Redesigning a Minibinder Against a DUF551 Domain-Containing Protein

The target is a DUF551 domain-containing protein, and the binder is a minibinder of 83 residues.

Target sequence: MGNFMSVEKISGLNLKYPILTFPGEPEEGKIMTVRDAIEGFEIDNALLTGKEDGTVERNIMAIKALEAMDNYRWIPVDERTPKTSGAMREDEKLLILLPDGMRTVSFYISTSSGQKIFFDGWDTYNPVAWMPLPRNYLN

Starting binder sequence: SDYRARFEAALRDGGDPEALRDIFRELVDEVERVSSDEEIAIKAEMWLLRFQQFLSEGNFGAANDFFDRLLDKLDEVEEAKAQ

The predicted pose of the binder on its target:
């Protein structure tokens, strides 16, 4: 890609506003995701031929930070669902966001028929998003 | 129906998990039948799975508390139907 570019990003790694597009650029109206940014850094590192004592390493640190962002965010159920709980153990609970904005914790389990459902031990839910709980700080 | 008495008798009789599970299933089936509610039918399967988990962990206290909660649910659905 040797084209001159006047791509402007309004804020951060997630684009909130449309920007001009060129061949090889994200299409107008598409918001850059954390996954898109991670892939970009991976491509950049693949193009760095065993270079330099800091550049590849800094990009790896940035990738790890972005992976944490992508993991500890509200994940829309439509984007991906969590892994199912095998035994309804406390460490398998997830944070869920309900359509009314309520936040609670729930398992995600399979029924005998293979249906997958959010279930907190008594009630079922249809959340719009979910998030893994942070790991125990005390290890 | 005397679900509570049957459940307590099964606990006193050695707490056989299959016997406890059968009584719980009968109670769940009754809640499902009285309610005639599709959401209850989905929950019924989940309640059975949770009850089985308590038994497999040997947590008979939690199993008993869960049984009592389901008895309360039966009263609730019976009261709603009477309206």
């Amino acid at each position: 890609m040797g084209n001159f570019m006047s791509v402007e990003k309004i804020s951060g790694l997630n684009l909130k506003y449309p920007i001009l597009t060129f061949p090889g650029e994200p299409e107008e109206g598409k918001i850059m995701t954390v996954r898109d940014a991670i892939e970009g850094f991976e491509i950049d590192n693949a193009l760095l031929t065993g270079k330099e004592d800091g550049t590849v390493e800094r990009n790896i640190m940035a990738i790890k930070a972005l992976e944490a962002m992508d993991n500890y965010r509200w994940i829309p159920v439509d984007e991906r669902t969590p892994k199912t709980s095998g035994a309804m153990r406390e460490d398998e609970k997830l944070l869920i966001l309900l359509p009314d904005g309520m936040r609670t914790v729930s398992f995600y389990i399979s029924t005998s028929s293979g249906q997958k459902i959010f279930f907190d031990g008594w009630d079922t839910y249809n959340p719009v998003a979910w998030m893994p709980l942070p790991r125990n700080y005390l290890n | 129906s005397d679900y509570r008495a049957r459940f307590e008798a099964a606990l006193r009789d050695g707490g056989d998990p299959e016997a406890l599970r059968d009584i719980f299933r009968e109670l769940v089936d009754e809640v499902e039948r009285v309610s005639s509610d599709e959401e209850i039918a989905i929950k019924a399967e989940m309640w059975l799975l949770r009850f089985q988990q308590f038994l497999s962990e040997g947590n008979f206290g939690a199993a008993n508390d869960f049984f009592d909660r389901l008895l309360d649910k039966l009263d609730e659905v019976e009261e709603a139907k009477a309206q």

Every structure and every verdict on binding here is computed, not measured: a structure prediction model judges the interface of each variant, and whether any of these designs binds in reality is unknown.

The first step makes three replacements in the starting binder, Arg50Ile on the third helix and Phe66Leu and Leu70Asn on the fourth. The result is a poorer predicted binder, so the template stays as it is. Arg50 hydrogen-bonds to the backbone of the target's Met88 and packs on Met88 and Phe107. Ile50 keeps Met88, swaps Phe107 for Phe119, and has no polar group to replace the hydrogen bond, which probably contributes to the drop. Leu66 and Asn70 both still touch the target's Trp122, as the residues before them do.

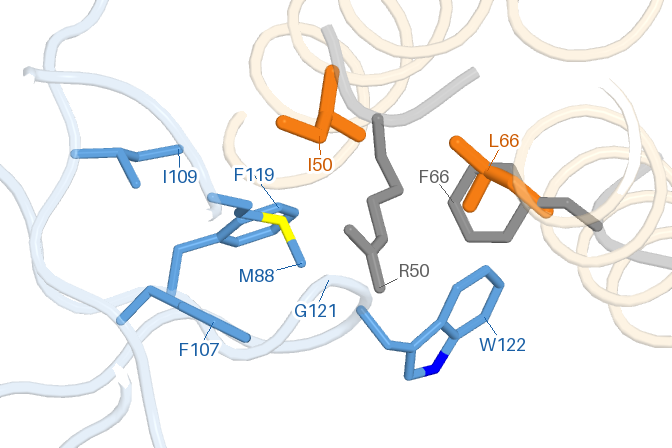
Arg50Ile and Phe66Leu, with the old side chains in gray, the new ones in orange and target residues including Met88, Phe107, Phe119 and Trp122 in blue. Throughout, dashed lines are the polar contacts of just the one model drawn; a bond that most other predictions lack is treated as absent in the text.

The next step pairs Gln53Asn, on the third helix, with Arg69Met, on the fourth. This variant is about as good a predicted binder as the template, which is kept. Gln53 hydrogen-bonds to the backbone of the target's Ala87; the shorter Asn53 makes only slight contact with Gly86, Ala87 and Met88. Met69 still packs on Trp122, as Arg69 does, so a nonpolar side chain seems able to fill that place against an aromatic ring.

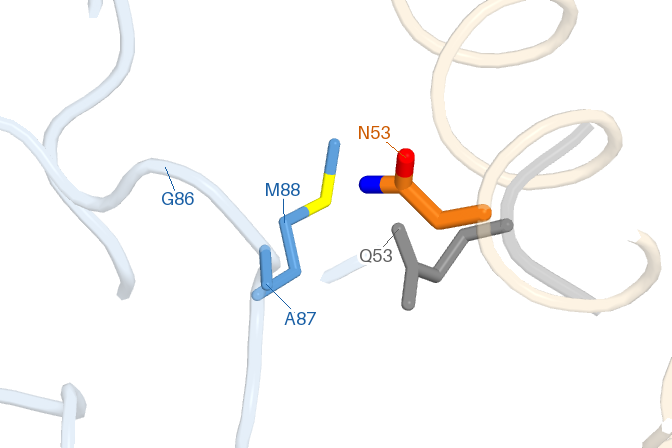
Gln53Asn beside the target's Gly86, Ala87 and Met88.

Two neighbors on the third helix change in the following step: Leu49Arg and Arg50Tyr. Together they give a better predicted binder, and both carry forward into a new template. Leu49 has little to do at the interface, whereas Arg49 hydrogen-bonds to the backbone of the target's Ser110. Tyr50 gives up Arg50's hydrogen bond to Met88 but packs on Met88, Phe107 and Gly121. A likely reason for the gain is that an aromatic ring suits this largely nonpolar patch, though the two replacements are not separated.

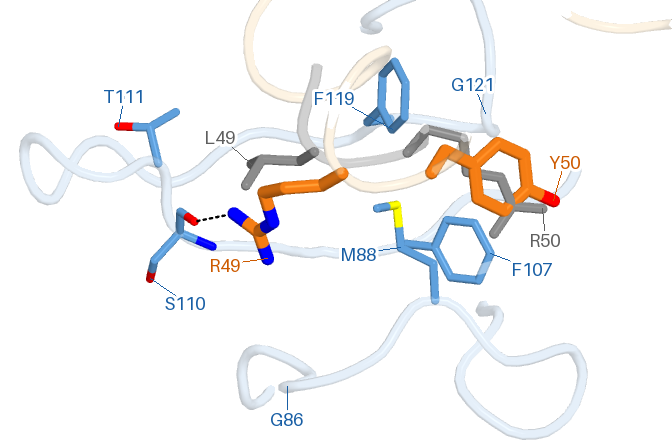
Arg50Tyr and Leu49Arg near target residues including Met88, Phe107, Ser110 and Gly121.

From this template, the next step combines Lys43Gln and Arg49Leu on the third helix with Phe66Leu on the fourth. It is a far poorer predicted binder, and the model no longer places it with confidence, so there are no new contacts to read. In the template, Lys43 forms a salt bridge with the target's Asp123, Arg49 bonds to the Ser110 backbone, and Phe66 packs on Gly121 and Trp122. Neutral Gln43 cannot form that salt bridge, which may be part of the loss. Leu49 merely restores the starting residue.

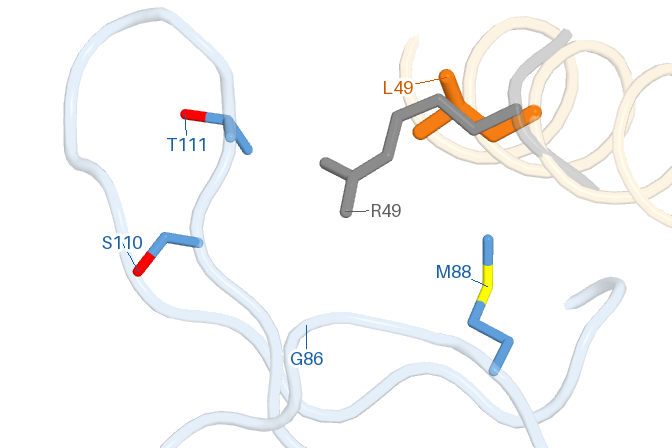
Arg49Leu near the target's Met88, Ser110 and Thr111, with the variant laid onto the earlier design's pose.

Glu39Lys, in the loop before the third helix, is now tried with Met46Ile and Phe66Trp. This too is a far poorer predicted binder, with no dependable placement on the target. Glu39 hydrogen-bonds to the target's Thr124, while Met46 reaches a nonpolar group of Ile109, Thr111, Ile117 and Phe119. Lys39 reverses the charge at the loop, a plausible source of trouble, but the three effects cannot be told apart.

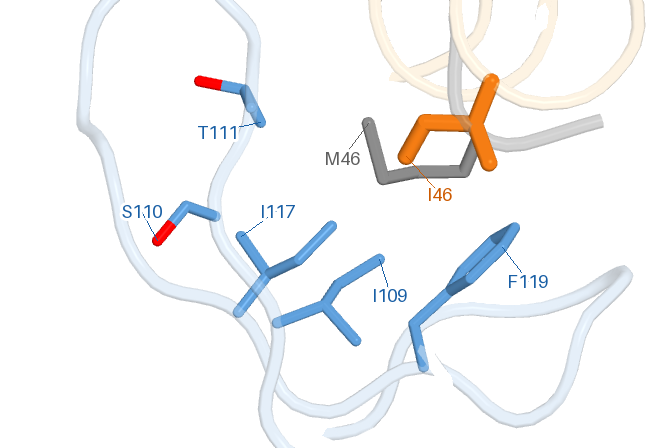
Met46Ile near the target's Ile109, Thr111, Ile117 and Phe119.

The next pair is Glu45Gln on the third helix and Arg69His on the fourth. The variant is a far poorer predicted binder, although it still docks. Glu45 packs on the target's Thr111 and Ser112 and hydrogen-bonds to Ser112 through both its backbone and its side chain. Gln45 retains only the side-chain bond, perhaps because the neutral amide is a weaker partner than the charged carboxylate. His69 stays on Trp122, but Met46 loses Thr111 and Gln53 loses Met88.

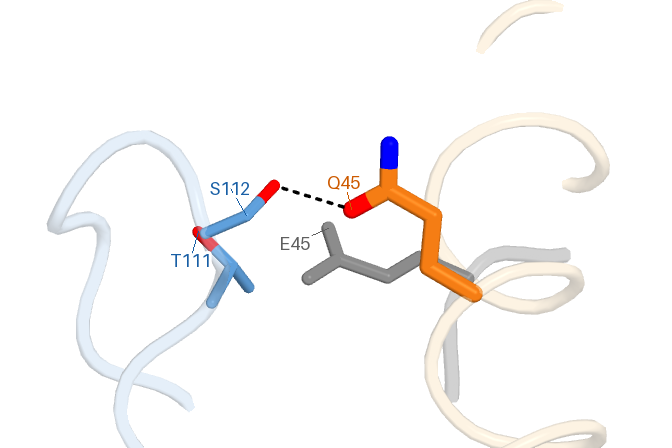
Glu45Gln beside the target's Thr111 and Ser112.

Glu39Tyr and Arg69Asp come next, one in the loop and one on the fourth helix. They make a far poorer predicted binder, again without a trustworthy pose. The template's contacts at stake are Glu39's hydrogen bond to Thr124 and Arg69's packing on Trp122. Asp69 is short and negatively charged, so it is probably a poor substitute for a long side chain lying against an aromatic ring.

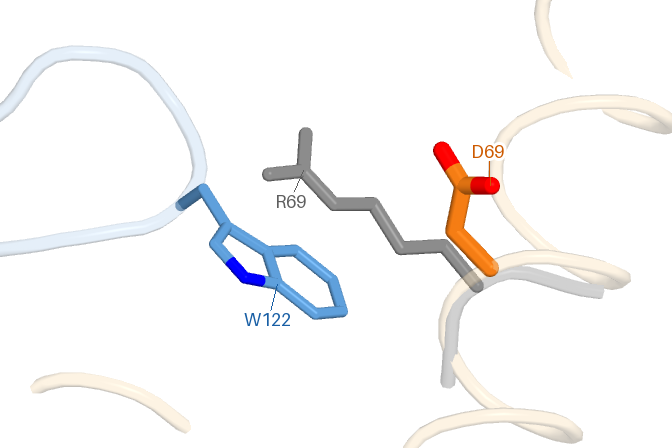
Arg69Asp beside the target's Trp122.

Another step joins Leu20Met on the second helix, Trp47Arg on the third and Phe66Ala on the fourth. The outcome is a far poorer predicted binder that the model cannot place convincingly. Leu20 has no lasting contact with the target. Trp47 packs on Phe119 and Trp122 and hydrogen-bonds to the Trp122 backbone, and Phe66 covers Gly121 and Trp122. Ala66 is much too small to cover the same surface, which may explain some of the damage.

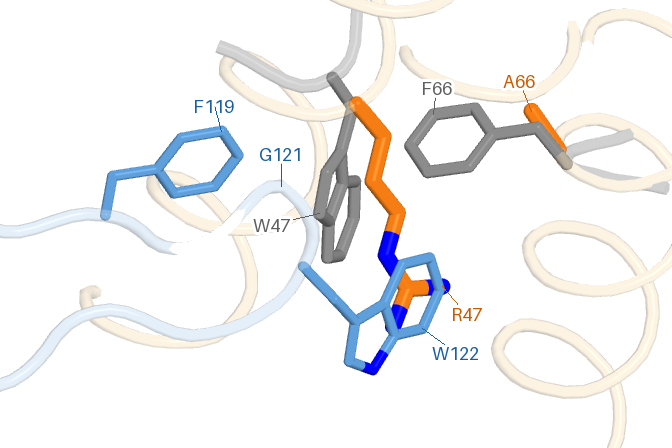
Trp47Arg and Phe66Ala near the target's Phe119, Gly121 and Trp122, with the variant laid onto the earlier design's pose.

Lys43Ile, Phe66Trp and Arg69Leu are then made together. This is a far poorer predicted binder, with its position on the target left uncertain. Ile43 has no charge with which to keep Lys43's salt bridge to Asp123, a reasonable partial explanation. Phe66 and Arg69 both pack on Trp122 in the template, and the separate effects of replacing them remain unknown.

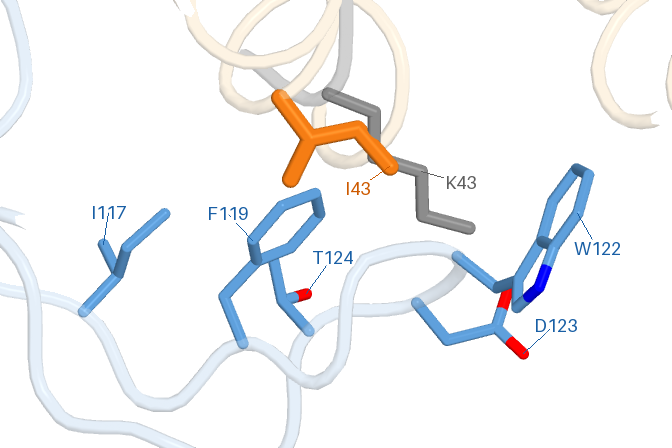
Lys43Ile near target residues including Trp122, Asp123 and Thr124.

Next, Glu39Asp in the loop accompanies Tyr50Asn on the third helix. The pair is a poorer predicted binder. Asp39 keeps the hydrogen bond to the target's Thr124. Asn50 gains one to the backbone of Gly121 but loses Tyr50's packing on Met88 and Phe107. That trade probably costs more than it returns, since Asn is small and polar where the ring covers nonpolar surface. Trp47 also loses Phe119, and Gln53 loses Met88.

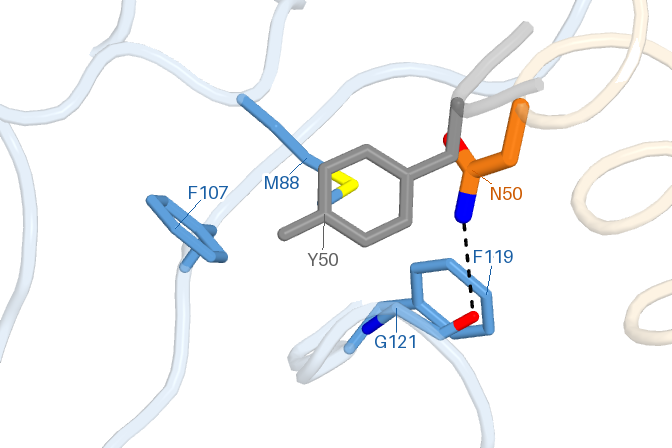
Tyr50Asn near the target's Met88, Phe107, Phe119 and Gly121.

Leu70Gln and Lys73Phe both fall on the fourth helix, one turn apart. They produce a far poorer predicted binder. Gln70 has no lasting contact with the target, where Leu70 packs on Trp122; Phe73 still packs on Trp122, as Lys73 does. The polar Gln70 may suit that ring less well than leucine, but the contacts listed do not account for so large a fall.

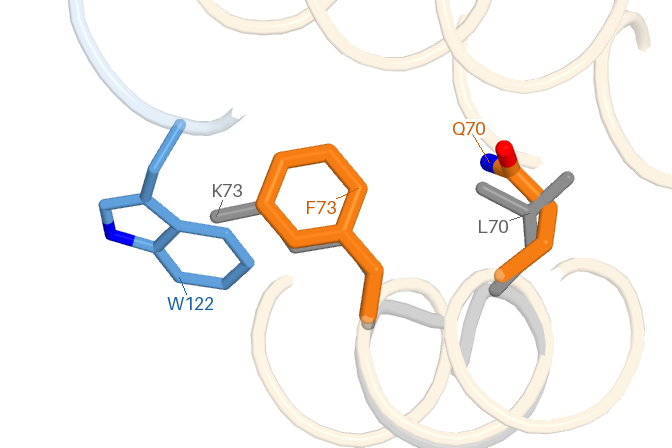
Lys73Phe and Leu70Gln beside the target's Trp122, with the old binder laid onto the new pose.

The next three replacements are Met46Leu, Trp47Arg and Leu70Met. They yield a better predicted binder, and all three join the template. Leu46 touches fewer target residues than Met46, keeping Ile109 and Phe119. Arg47 preserves Trp47's packing and backbone hydrogen bond and adds a salt bridge with Asp123, the likeliest source of the gain. Met70 continues to pack on Trp122. Trp47Arg has already appeared in a failing combination, so its value may depend on its company.

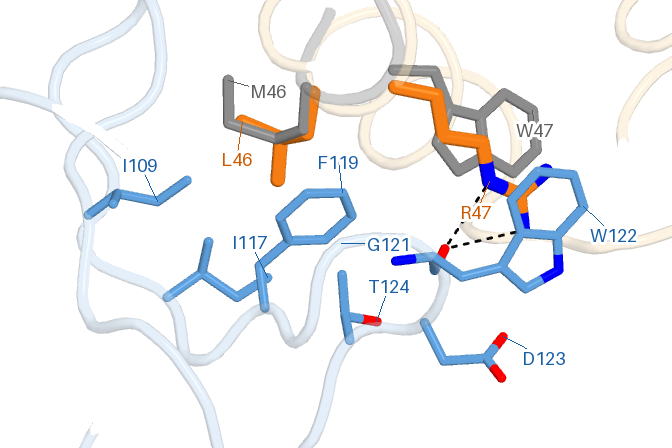
Met46Leu and Trp47Arg near target residues including Ile109, Phe119, Trp122 and Asp123.

Those same neighbors change again with Leu46Tyr and Arg47Lys. This variant is a far poorer predicted binder. Tyr46 actually touches more of the target, adding Thr111 and Ile117 to Ile109 and Phe119. Lys47 keeps the positive charge but loses the salt bridge with Asp123 and the packing on Phe119, while Glu45 loses Thr111 and its Ser112 backbone bond. The lost salt bridge may matter, but so may the bulk of Tyr46.

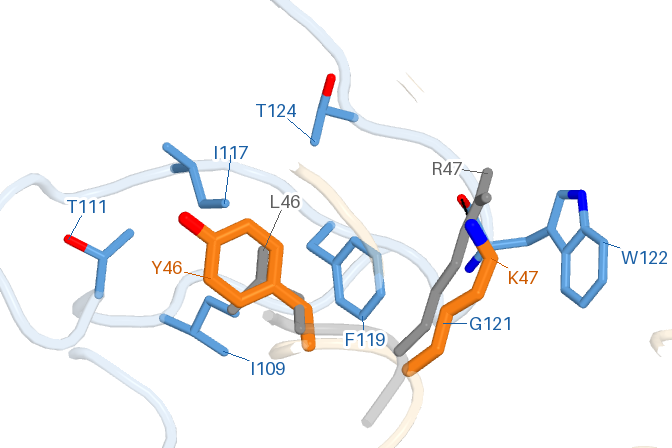
Leu46Tyr and Arg47Lys near target residues including Ile109, Thr111, Phe119 and Trp122.

Ile42Gln on the third helix is combined with Met70Lys on the fourth. The result is a poorer predicted binder. Ile42 grazes Thr111, Gln115, Ile117 and Thr124, and Gln42 has no lasting contact, perhaps because a polar side chain gains little there. Lys70 still packs on Trp122. Glu45 again loses its packing and its backbone bond to Ser112.

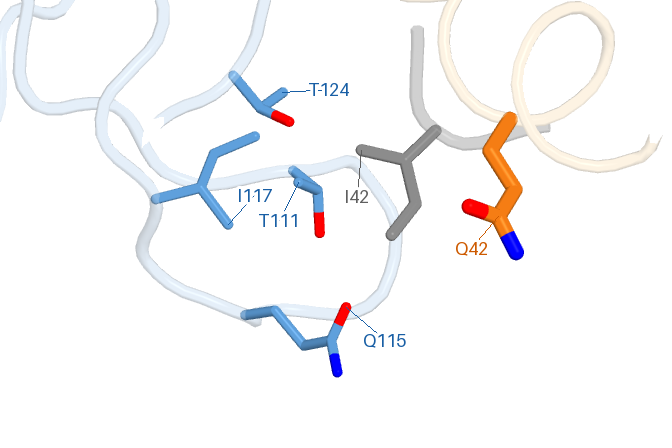
Ile42Gln near the target's Thr111, Gln115, Ile117 and Thr124.

Glu39Ser and Lys43Leu follow, at the loop and the start of the third helix's contact face. Together they are a far poorer predicted binder, and no reliable pose emerges. The template has Glu39 hydrogen-bonded to Thr124 and Lys43 in a salt bridge with Asp123. Leu43 cannot pair with that negative charge, which probably hurts, though Ser39 may contribute.

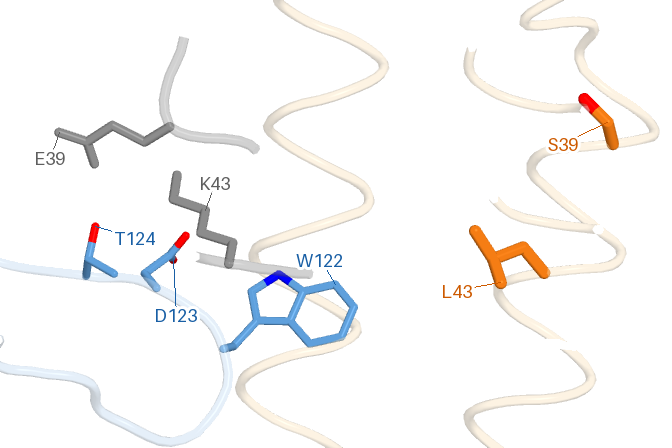
Lys43Leu and Glu39Ser near the target's Trp122, Asp123 and Thr124, with the variant laid onto the earlier design's pose.

Arg49Lys and Lys73Arg exchange one positively charged residue for another on the third and fourth helices. The variant is about level with the template as a predicted binder, and the template is retained. Lys49 keeps the packing on Met88 and the hydrogen bond to the Ser110 backbone, and also reaches Ile109. Arg73 stays on Trp122. Preserved charge and length plausibly explain the tolerance, even though Gln53 loses Met88.

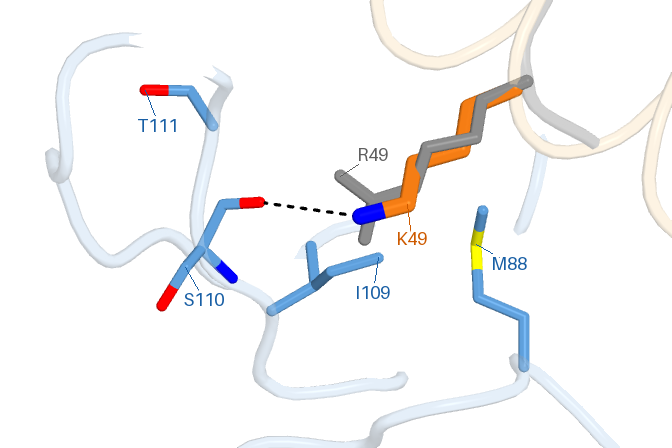
Arg49Lys near the target's Met88, Ile109, Ser110 and Thr111.

Tyr50Glu and Arg69His are the next pair. They make a far poorer predicted binder, one the model cannot dock with confidence. Tyr50 packs on Met88, Phe107 and Gly121, and Arg69 on Trp122. Glu50 brings a negative charge to a mainly nonpolar patch, a likely penalty, although His69 changes at the same time.

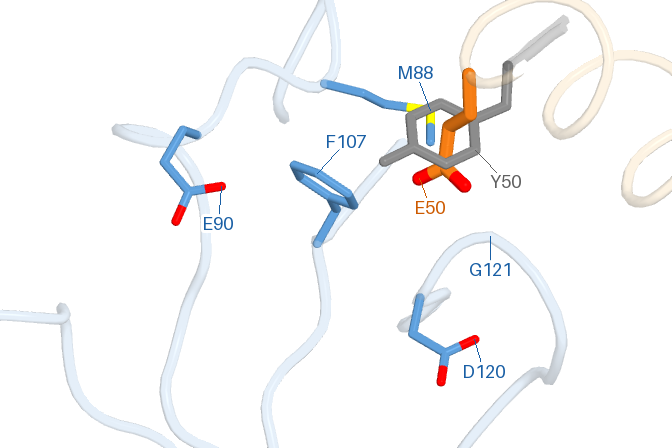
Tyr50Glu near target residues including Met88, Glu90, Phe107 and Gly121.

Phe66Gln and Met70Trp alter two residues of the fourth helix that face Trp122. The variant is a poorer predicted binder. Gln66 only grazes Gly121 and Trp122, where Phe66 packs firmly, and its polar side chain is probably a weak replacement for the ring. Trp70 does pack on Trp122, but Lys73 loses its contact there, and Glu45 and Gln53 lose packing on Thr111 and Met88.

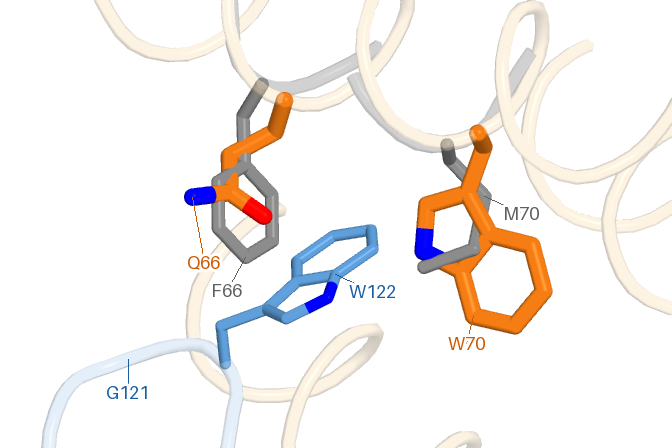
Phe66Gln and Met70Trp near the target's Gly121 and Trp122.

The best design is therefore the template carrying Leu49Arg, Arg50Tyr, Met46Leu, Trp47Arg and Leu70Met, a far better predicted binder than the starting one.

Final binder sequence: SDYRARFEAALRDGGDPEALRDIFRELVDEVERVSSDEEIAIKAELRLRYFQQFLSEGNFGAANDFFDRMLDKLDEVEEAKAQ

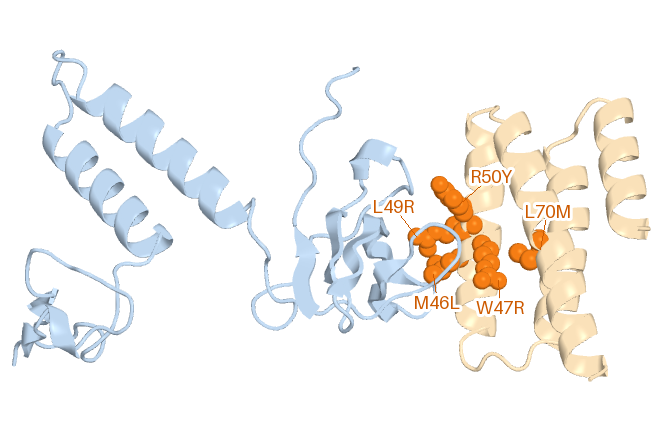
The whole final complex, with the target in pale blue, the binder in pale orange and the side chains that differ from the start as orange spheres.

What the predictions favor is a third helix that mixes charge with nonpolar cover. Near the target's Asp123, they favor a positive charge at position 43, where Gln, Ile and Leu all appear in far poorer variants, and Arg at 47, within the right combination. Glu45 is worth keeping for its bonds to Ser112, as is an acidic residue at 39, beside Thr124. Position 49 suits Arg or Lys, either of which can bond to the Ser110 backbone. Position 50 favors Tyr over Met88, Phe107 and Gly121; Asn and Glu there coincide with losses. Position 46 favors Leu, in a spot where Ile and Tyr both appear in failing combinations.

The fourth helix needs to cover Trp122. Phe66 is the safest choice, since Leu, Trp, Ala and Gln all appear only in poorer variants. Met is favored at 70 over Asn, Gln, Lys or Trp, and position 73 accepts Lys or Arg. Position 69 holds Arg in the best design and tolerates Met in the starting one, while Asp, His and Leu coincide with large losses. Most of these replacements are tested in company, so they are better read as preferences than as proven rules. The broad advice is to avoid removing the charges that face Asp123, and to avoid small or acidic side chains where the target offers nonpolar surface.